# Shaping a minibinder against a glutamine amidotransferase domain

The target comes from the type-1 glutamine amidotransferase domain of a putative GMP synthase in Chlamydia pneumoniae. Its site is a largely hydrophobic surface of strands and flanking helices.

Target sequence: TIFILDFGSQYTYVLAKQVRKLFVYCEVLPWNISVQCLKERAPLGIILSGGPHSVYENKAPHLDPEIYKLGIPILAICYGMQLMARDFGGTVSPGVGEFGYTPIHLYPC

Starting 90-residue binder: SREEREFRVLYILSRALVDLFRDKSERGSTAKIGVAHLDGGFIVPIIIDPARRVLIVNGEEFIVPASLPEEESGFKLAKLLRRKFKELAN

Modelled complex:
Amino acid sequence: TIFILDFGSQYTYVLAKQVRKLFVYCEVLPWNISVQCLKERAPLGIILSGGPHSVYENKAPHLDPEIYKLGIPILAICYGMQLMARDFGGTVSPGVGEFGYTPIHLYPC
Amino acid sequence: SREEREFRVLYILSRALVDLFRDKSERGSTAKIGVAHLDGGFIVPIIIDPARRVLIVNGEEFIVPASLPEEESGFKLAKLLRRKFKELAN
Repeated sequence: TIFILDFGSQYTYVLAKQVRKLFVYCEVLPWNISVQCLKERAPLGIILSGGPHSVYENKAPHLDPEIYKLGIPILAICYGMQLMARDFGGTVSPGVGEFGYTPIHLYPC
Repeated sequence: SREEREFRVLYILSRALVDLFRDKSERGSTAKIGVAHLDGGFIVPIIIDPARRVLIVNGEEFIVPASLPEEESGFKLAKLLRRKFKELAN
């Protein structure tokens, strides 16, 4: 079972469709689902979708940090990646524009 | 085994990434993606560069040829991710 937490990406259901093609049960869930529900359902993996928000917006969606302690692999996309970077105490690394291949400023986490 | 289950999850996620990459390549979009590992909370950053037809996995370019089947591309990406997580765990 793979859960996709929906932060408003246009591609959320495309991802769900691709996971289902592998004969893996997949649900799209609201981003504010409780960690207890995730723990009880025990998915094999979690995908954090992208979305139109910035983590610095006044009402930006947030994750309960306990999600990272469940021992479940997480794939985070765009906005989801910004959330994870902040939750792990990092700064979202500035890419120049949308390209992250600038060699001089690449840092491993 | 635990290692087999973890690789299966990485493969599933990798297949979804390859499909997303191919869709964004057709639209010319660029996105940043991160993957968190179970042990120790490691993050492997993944950057999609569809104009160059590459994924950048923790600073390493992974070429996604249009001719390669999704299954084979997904398998190769999952192996790269597993290797990157092992490197970070050291």

Initially, the binder's first helix lies against target Tyr11, Gln18, Leu22 and Leu75, while its first strand and the preceding loop form backbone hydrogen bonds with target Ile74, Ala76 and Cys78. All structures here are predicted, and the outcomes are computed from them rather than measured. Each mutant carries swaps in the binder and is compared with the running best from which it is made.

## The first helix and the strand pairing

Leu20→Arg, Gly34→Pro and Ala36→Gly together are predicted to be damaging. Arg20 in the helix keeps leucine's contact with target Tyr11 but loses Ile77. The binder adopts a different pose, in which strand positions 34 and 36 no longer bond to target Ala76 and Ile74. Lost pairing and a charge near hydrophobic residues are both plausible costs.

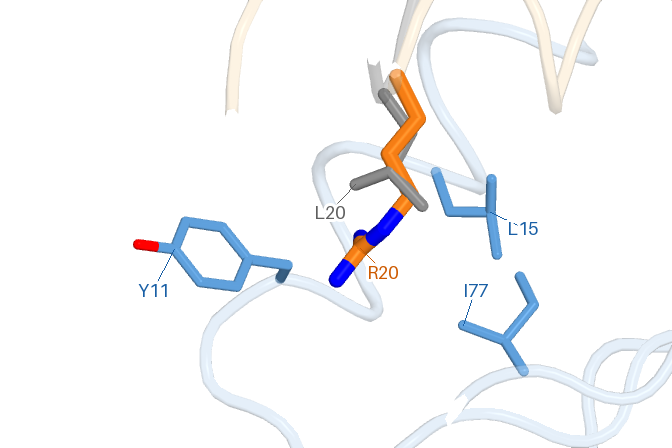
Leu20→Arg near target Tyr11, Leu15 and Ile77, with the old side chain gray, the new one orange and target residues blue. Only one of the repeated predictions is pictured each time, with dashes for its possible hydrogen bonds; the text goes by what most predictions agree on, which may be fewer bonds.

The mutant combining Ala16→Tyr, Arg27→Tyr and Pro45→Phe is predicted to be severely damaging. Beforehand, binder Ala16 grazes target Leu15 and Val19, Arg27 hydrogen-bonds to target Tyr11, and Pro45, on the second strand, has no stable contact. The aromatic rings may crowd the interface, but the mutant cannot be placed reliably enough to tell.

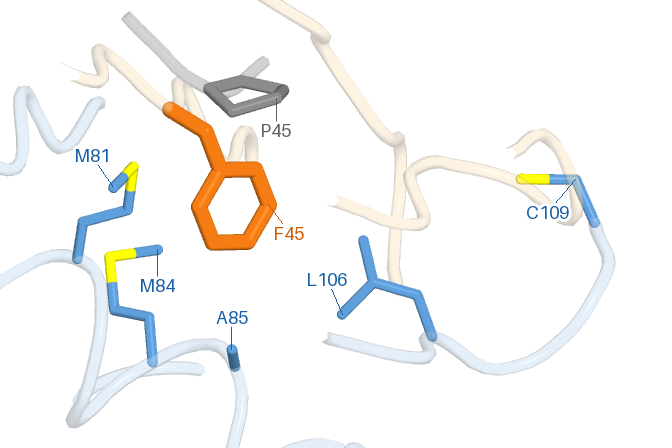
Pro45→Phe with target Met81, Met84 and Leu106.

Arg27→Gly, Lys32→Thr and Ala36→Gly are predicted to be damaging as a set. The backbone bonds at binder positions 32 and 36 survive, but hydrogen bonds to target Tyr11 and Ser93 disappear, along with position 36's packing against target Met84. The shorter side chains probably cannot reach these partners.

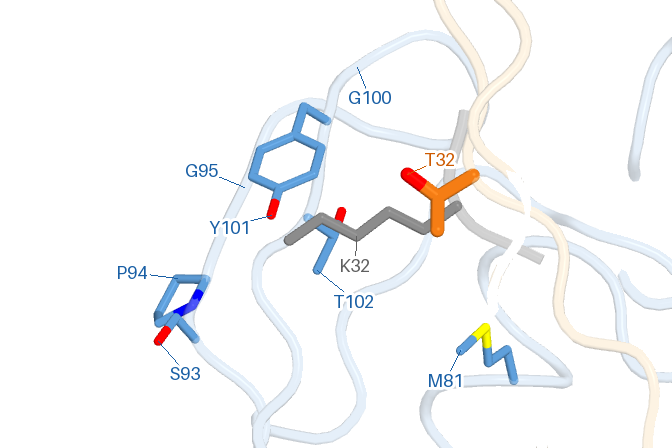
Lys32→Thr with target Met81, Ser93 and Gly100.

A slight advantage is predicted for Ala16→Ile with Lys24→Val, which becomes the running best. Binder Ile16 rests against target Val19, which alanine only brushes, while Val24 gives up lysine's contact with target Tyr11. Better hydrophobic filling at position 16 is a likely explanation, though neither swap is tested alone.

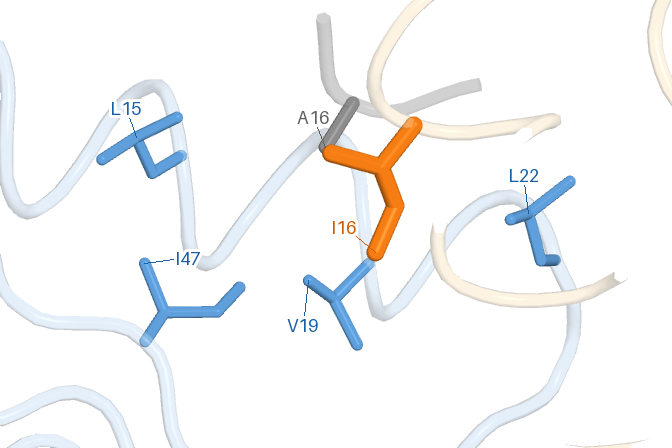
Ala16→Ile among target Leu15, Val19, Leu22 and Ile47.

Combining Arg15→Leu, Ile16→Trp and Leu17→Trp is predicted to be highly damaging. In the running best, these helix positions meet target Leu22, Val19 and Leu75, respectively. Adjacent tryptophans may be too bulky for this seam, although there is no dependable model of the complex to confirm it.

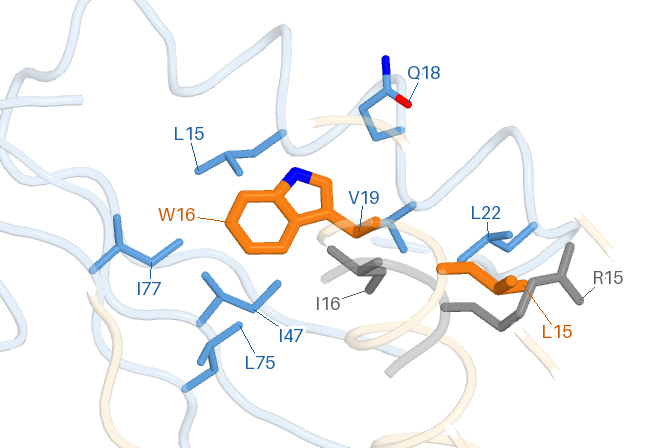
Ile16→Trp and Arg15→Leu with target Gln18, Val19 and Leu22.

## Around the target's central strands

For Val9→Phe, Lys32→Ile and Gly40→Ile, the predicted effect is damaging. Phe9 in the helix adds target Ile2 and Gly45 to valine's partners, but loop residue 32 loses its backbone bond to target Cys78, and loop residue 40 remains peripheral. As the pose shifts, binder Ile16 and Leu17 also lose their packing. Local gains can thus come with losses elsewhere.

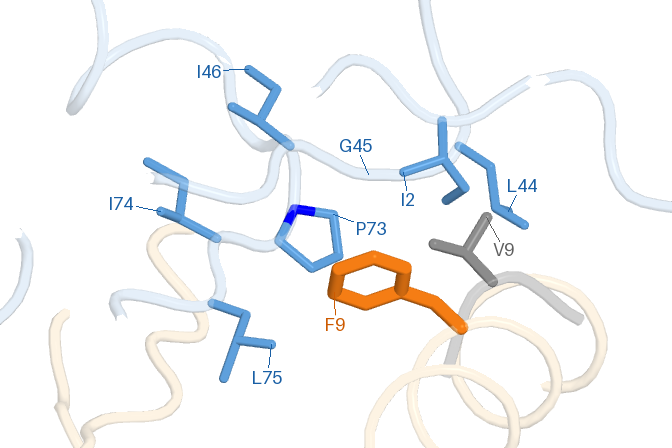
Val9→Phe with target Ile2, Leu44, Gly45 and Pro73.

Ile16→Leu, Gly34→Pro and Val35→Ala are predicted to be slightly advantageous, and all are carried forward. Binder Leu16 reaches target Gln18 and Ile47 as well as Val19, and Ala35 settles against target Ile77.

The strand also changes register. Binder Pro34 bonds to the backbone of target Cys78 and lies against Met81, leaving target Ala76 to pair with binder Ala36. Proline has no amide hydrogen to donate, but its carbonyl can accept a bond. This arrangement may explain why it fits here, whereas the earlier Pro34 mutant loses its pairing.

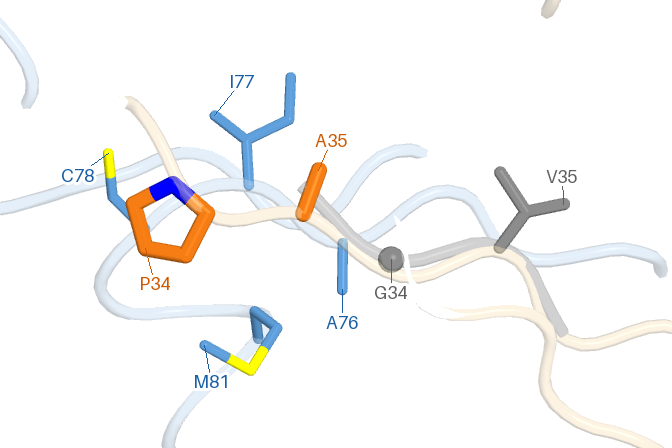
Gly34→Pro and Val35→Ala near target Ala76, Ile77, Cys78 and Met81, with the old binder laid onto the new pose.

## The second helix and the flanks of the site

Leu88→Phe is predicted to be tolerated, leaving the running best unchanged. From the second helix, the ring reaches target Pro94 and Gly95, where leucine has no lasting contact. Meanwhile binder Leu16 slips away from target Ile47, perhaps cancelling the gain.

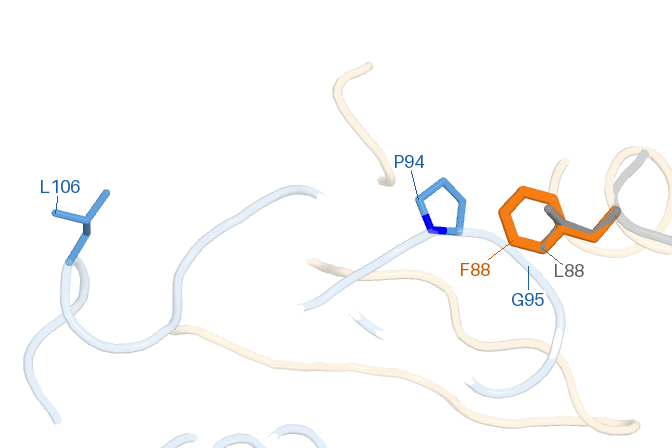
Leu88→Phe with target Pro94, Gly95 and Leu106.

The mutant with Leu16→Met, Asp19→Ser and Leu38→Val is predicted to be slightly damaging. Binder Met16 trades target Ile47 for Leu15, and Ser19 gains a hydrogen bond to target Gln18. On the first strand, Val38 keeps its backbone bond but loses target Tyr68 and Phe88, suggesting that leucine's extra length suits this aromatic patch.

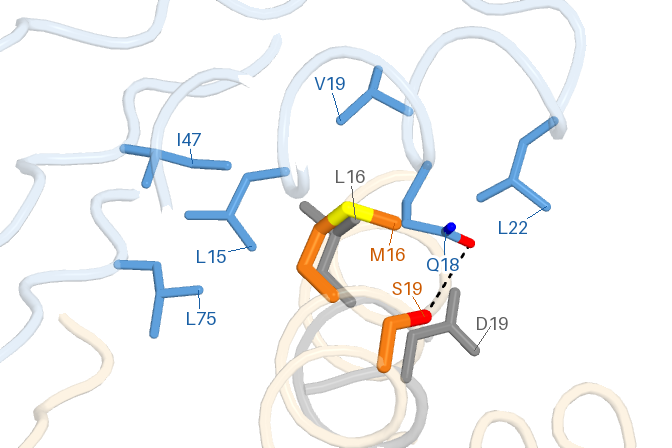
Leu16→Met and Asp19→Ser with target Leu15, Gln18, Val19 and Ile47.

## The hydrophobic center and its rim

Together, Leu13→Phe, Ala36→Gly and Phe75→Arg are predicted to be tolerated, and the running best stands. Binder Phe13 extends leucine's contacts with target Ile47 and Leu75 to Pro73, Ile74 and Ile104. However, the pose changes and Gly36 loses the backbone bond to target Ala76. Binder position 75, on the second helix, has no steady partner in either form.

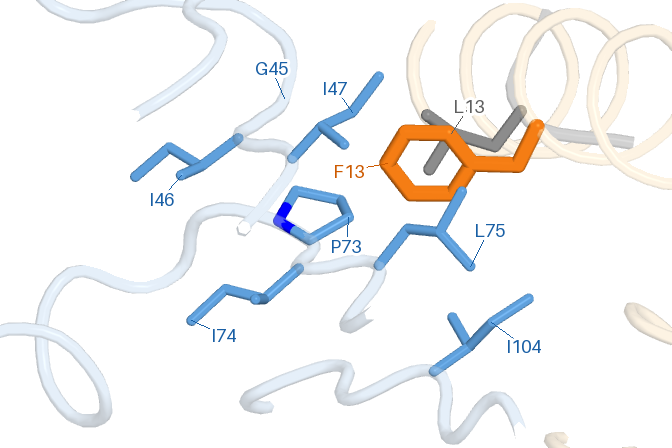
Leu13→Phe with target Ile47, Pro73, Leu75 and Ile104.

On its own, Leu13→Phe is predicted to be advantageous and joins the running best. The ring projects from the first helix across target Gly45, Ile47, Pro73, Ile74 and Leu75, apparently covering this nonpolar surface better than leucine. The accompanying swaps in the previous mutant therefore seem to mask its benefit.

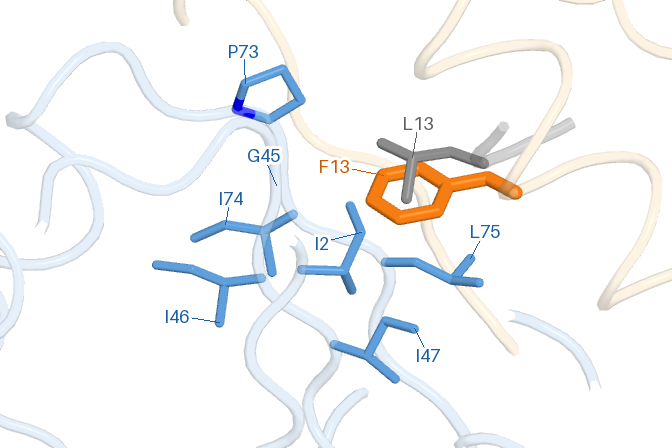
Leu13→Phe with target Gly45, Ile47, Pro73, Ile74 and Leu75.

The prediction for Asp19→Glu, Asp39→Met and Ile43→Val is essentially neutral, and none is kept. Binder positions 19 and 39 still meet target Gln18 and Pro73, respectively, while Val43 on the second strand retains target Met84 and Phe88 and adds Phe99. Keeping the same partners may explain why so little changes.

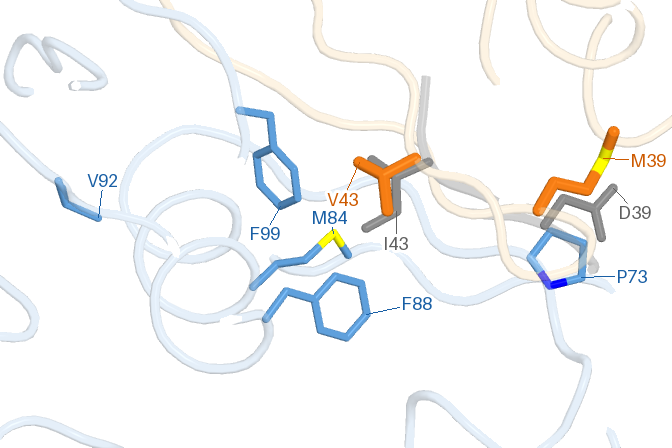
Ile43→Val and Asp39→Met with target Pro73, Met84, Phe88 and Phe99.

Asp23→Arg, Ala36→Gly and His37→Val are predicted to be strongly advantageous, giving a new running best. Whereas Asp23 in the helix only skims target Tyr11, the longer arginine lies against target Val14. Binder Gly36 keeps the backbone bond to target Ala76. Val37 gives up histidine's hydrogen bond to target Ile74, though its branched side chain may favor the strand conformation. These contacts do not readily explain so large a gain, and no single swap can be credited.

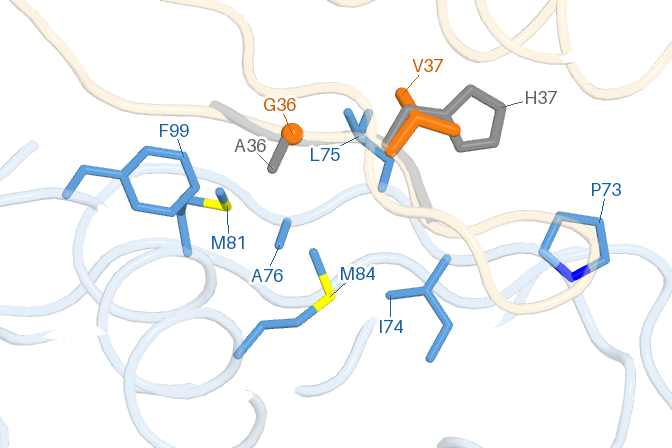
Ala36→Gly and His37→Val with target Ile74, Leu75 and Ala76.

Phe13→Leu, Asp19→Trp and Ala35→Asn are predicted to be tolerated but are not carried forward. Binder Leu13 keeps target Leu75 while losing Pro73 and Ile74. Binder Trp19 spreads from target Gln18 onto Val14 and Leu15, and Asn35 hydrogen-bonds to the backbone of target Cys78. These additions may offset the loss of the ring at position 13.

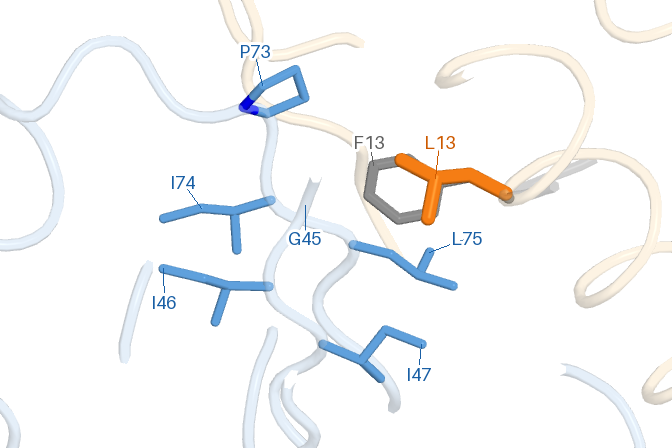
Phe13→Leu with target Ile47, Pro73, Ile74 and Leu75.

## The interface as a whole

The best design overall is the mutant that introduces Arg23, Gly36 and Val37. It also carries Phe13, Leu16, Val24, Pro34 and Ala35, and its confidently modelled interface ranks far above that of the start.

Final binder sequence: SREEREFRVLYIFSRLLVDLFRRVSERGSTAKIPAGVLDGGFIVPIIIDPARRVLIVNGEEFIVPASLPEEESGFKLAKLLRRKFKELAN

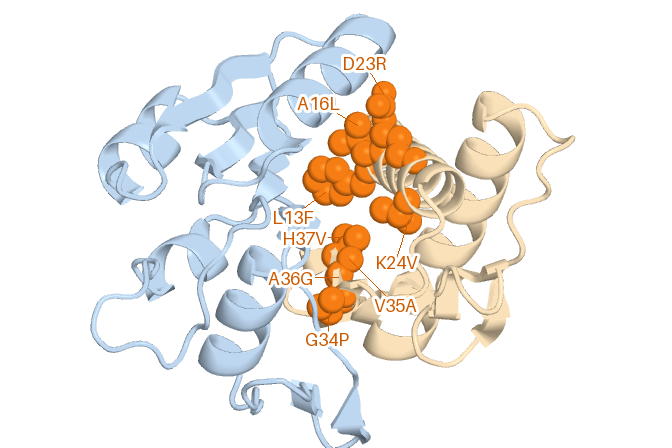
The final complex, with the target pale blue, the binder pale orange and side chains that differ from the start as orange spheres.

The predictions favor a first helix with a well-fitted hydrophobic face. The clearest preference is for phenylalanine at binder position 13, over target Pro73 to Leu75. A medium aliphatic side chain appears to suit position 16, against target Val19. Farther along, the best design places Leu20 against target Ile77, and long arginines at 23 and 27 against target Val14 and Tyr11.

They also favor a first strand whose backbone pairs with target Cys78, Ala76 and Ile74, here through binder Pro34, Gly36 and Leu38. Proline and glycine appear in improved mutants only where their pairing holds. Leucine at binder position 38 and an aliphatic residue at 43 cover target Met84 and Phe88, while position 19 accepts varied chemistry.

The combinations to avoid, on these predictions, are those that introduce several bulky rings including one at binder position 16, remove polar contacts at 27 and 32 together, or pull the strand away from its backbone partners.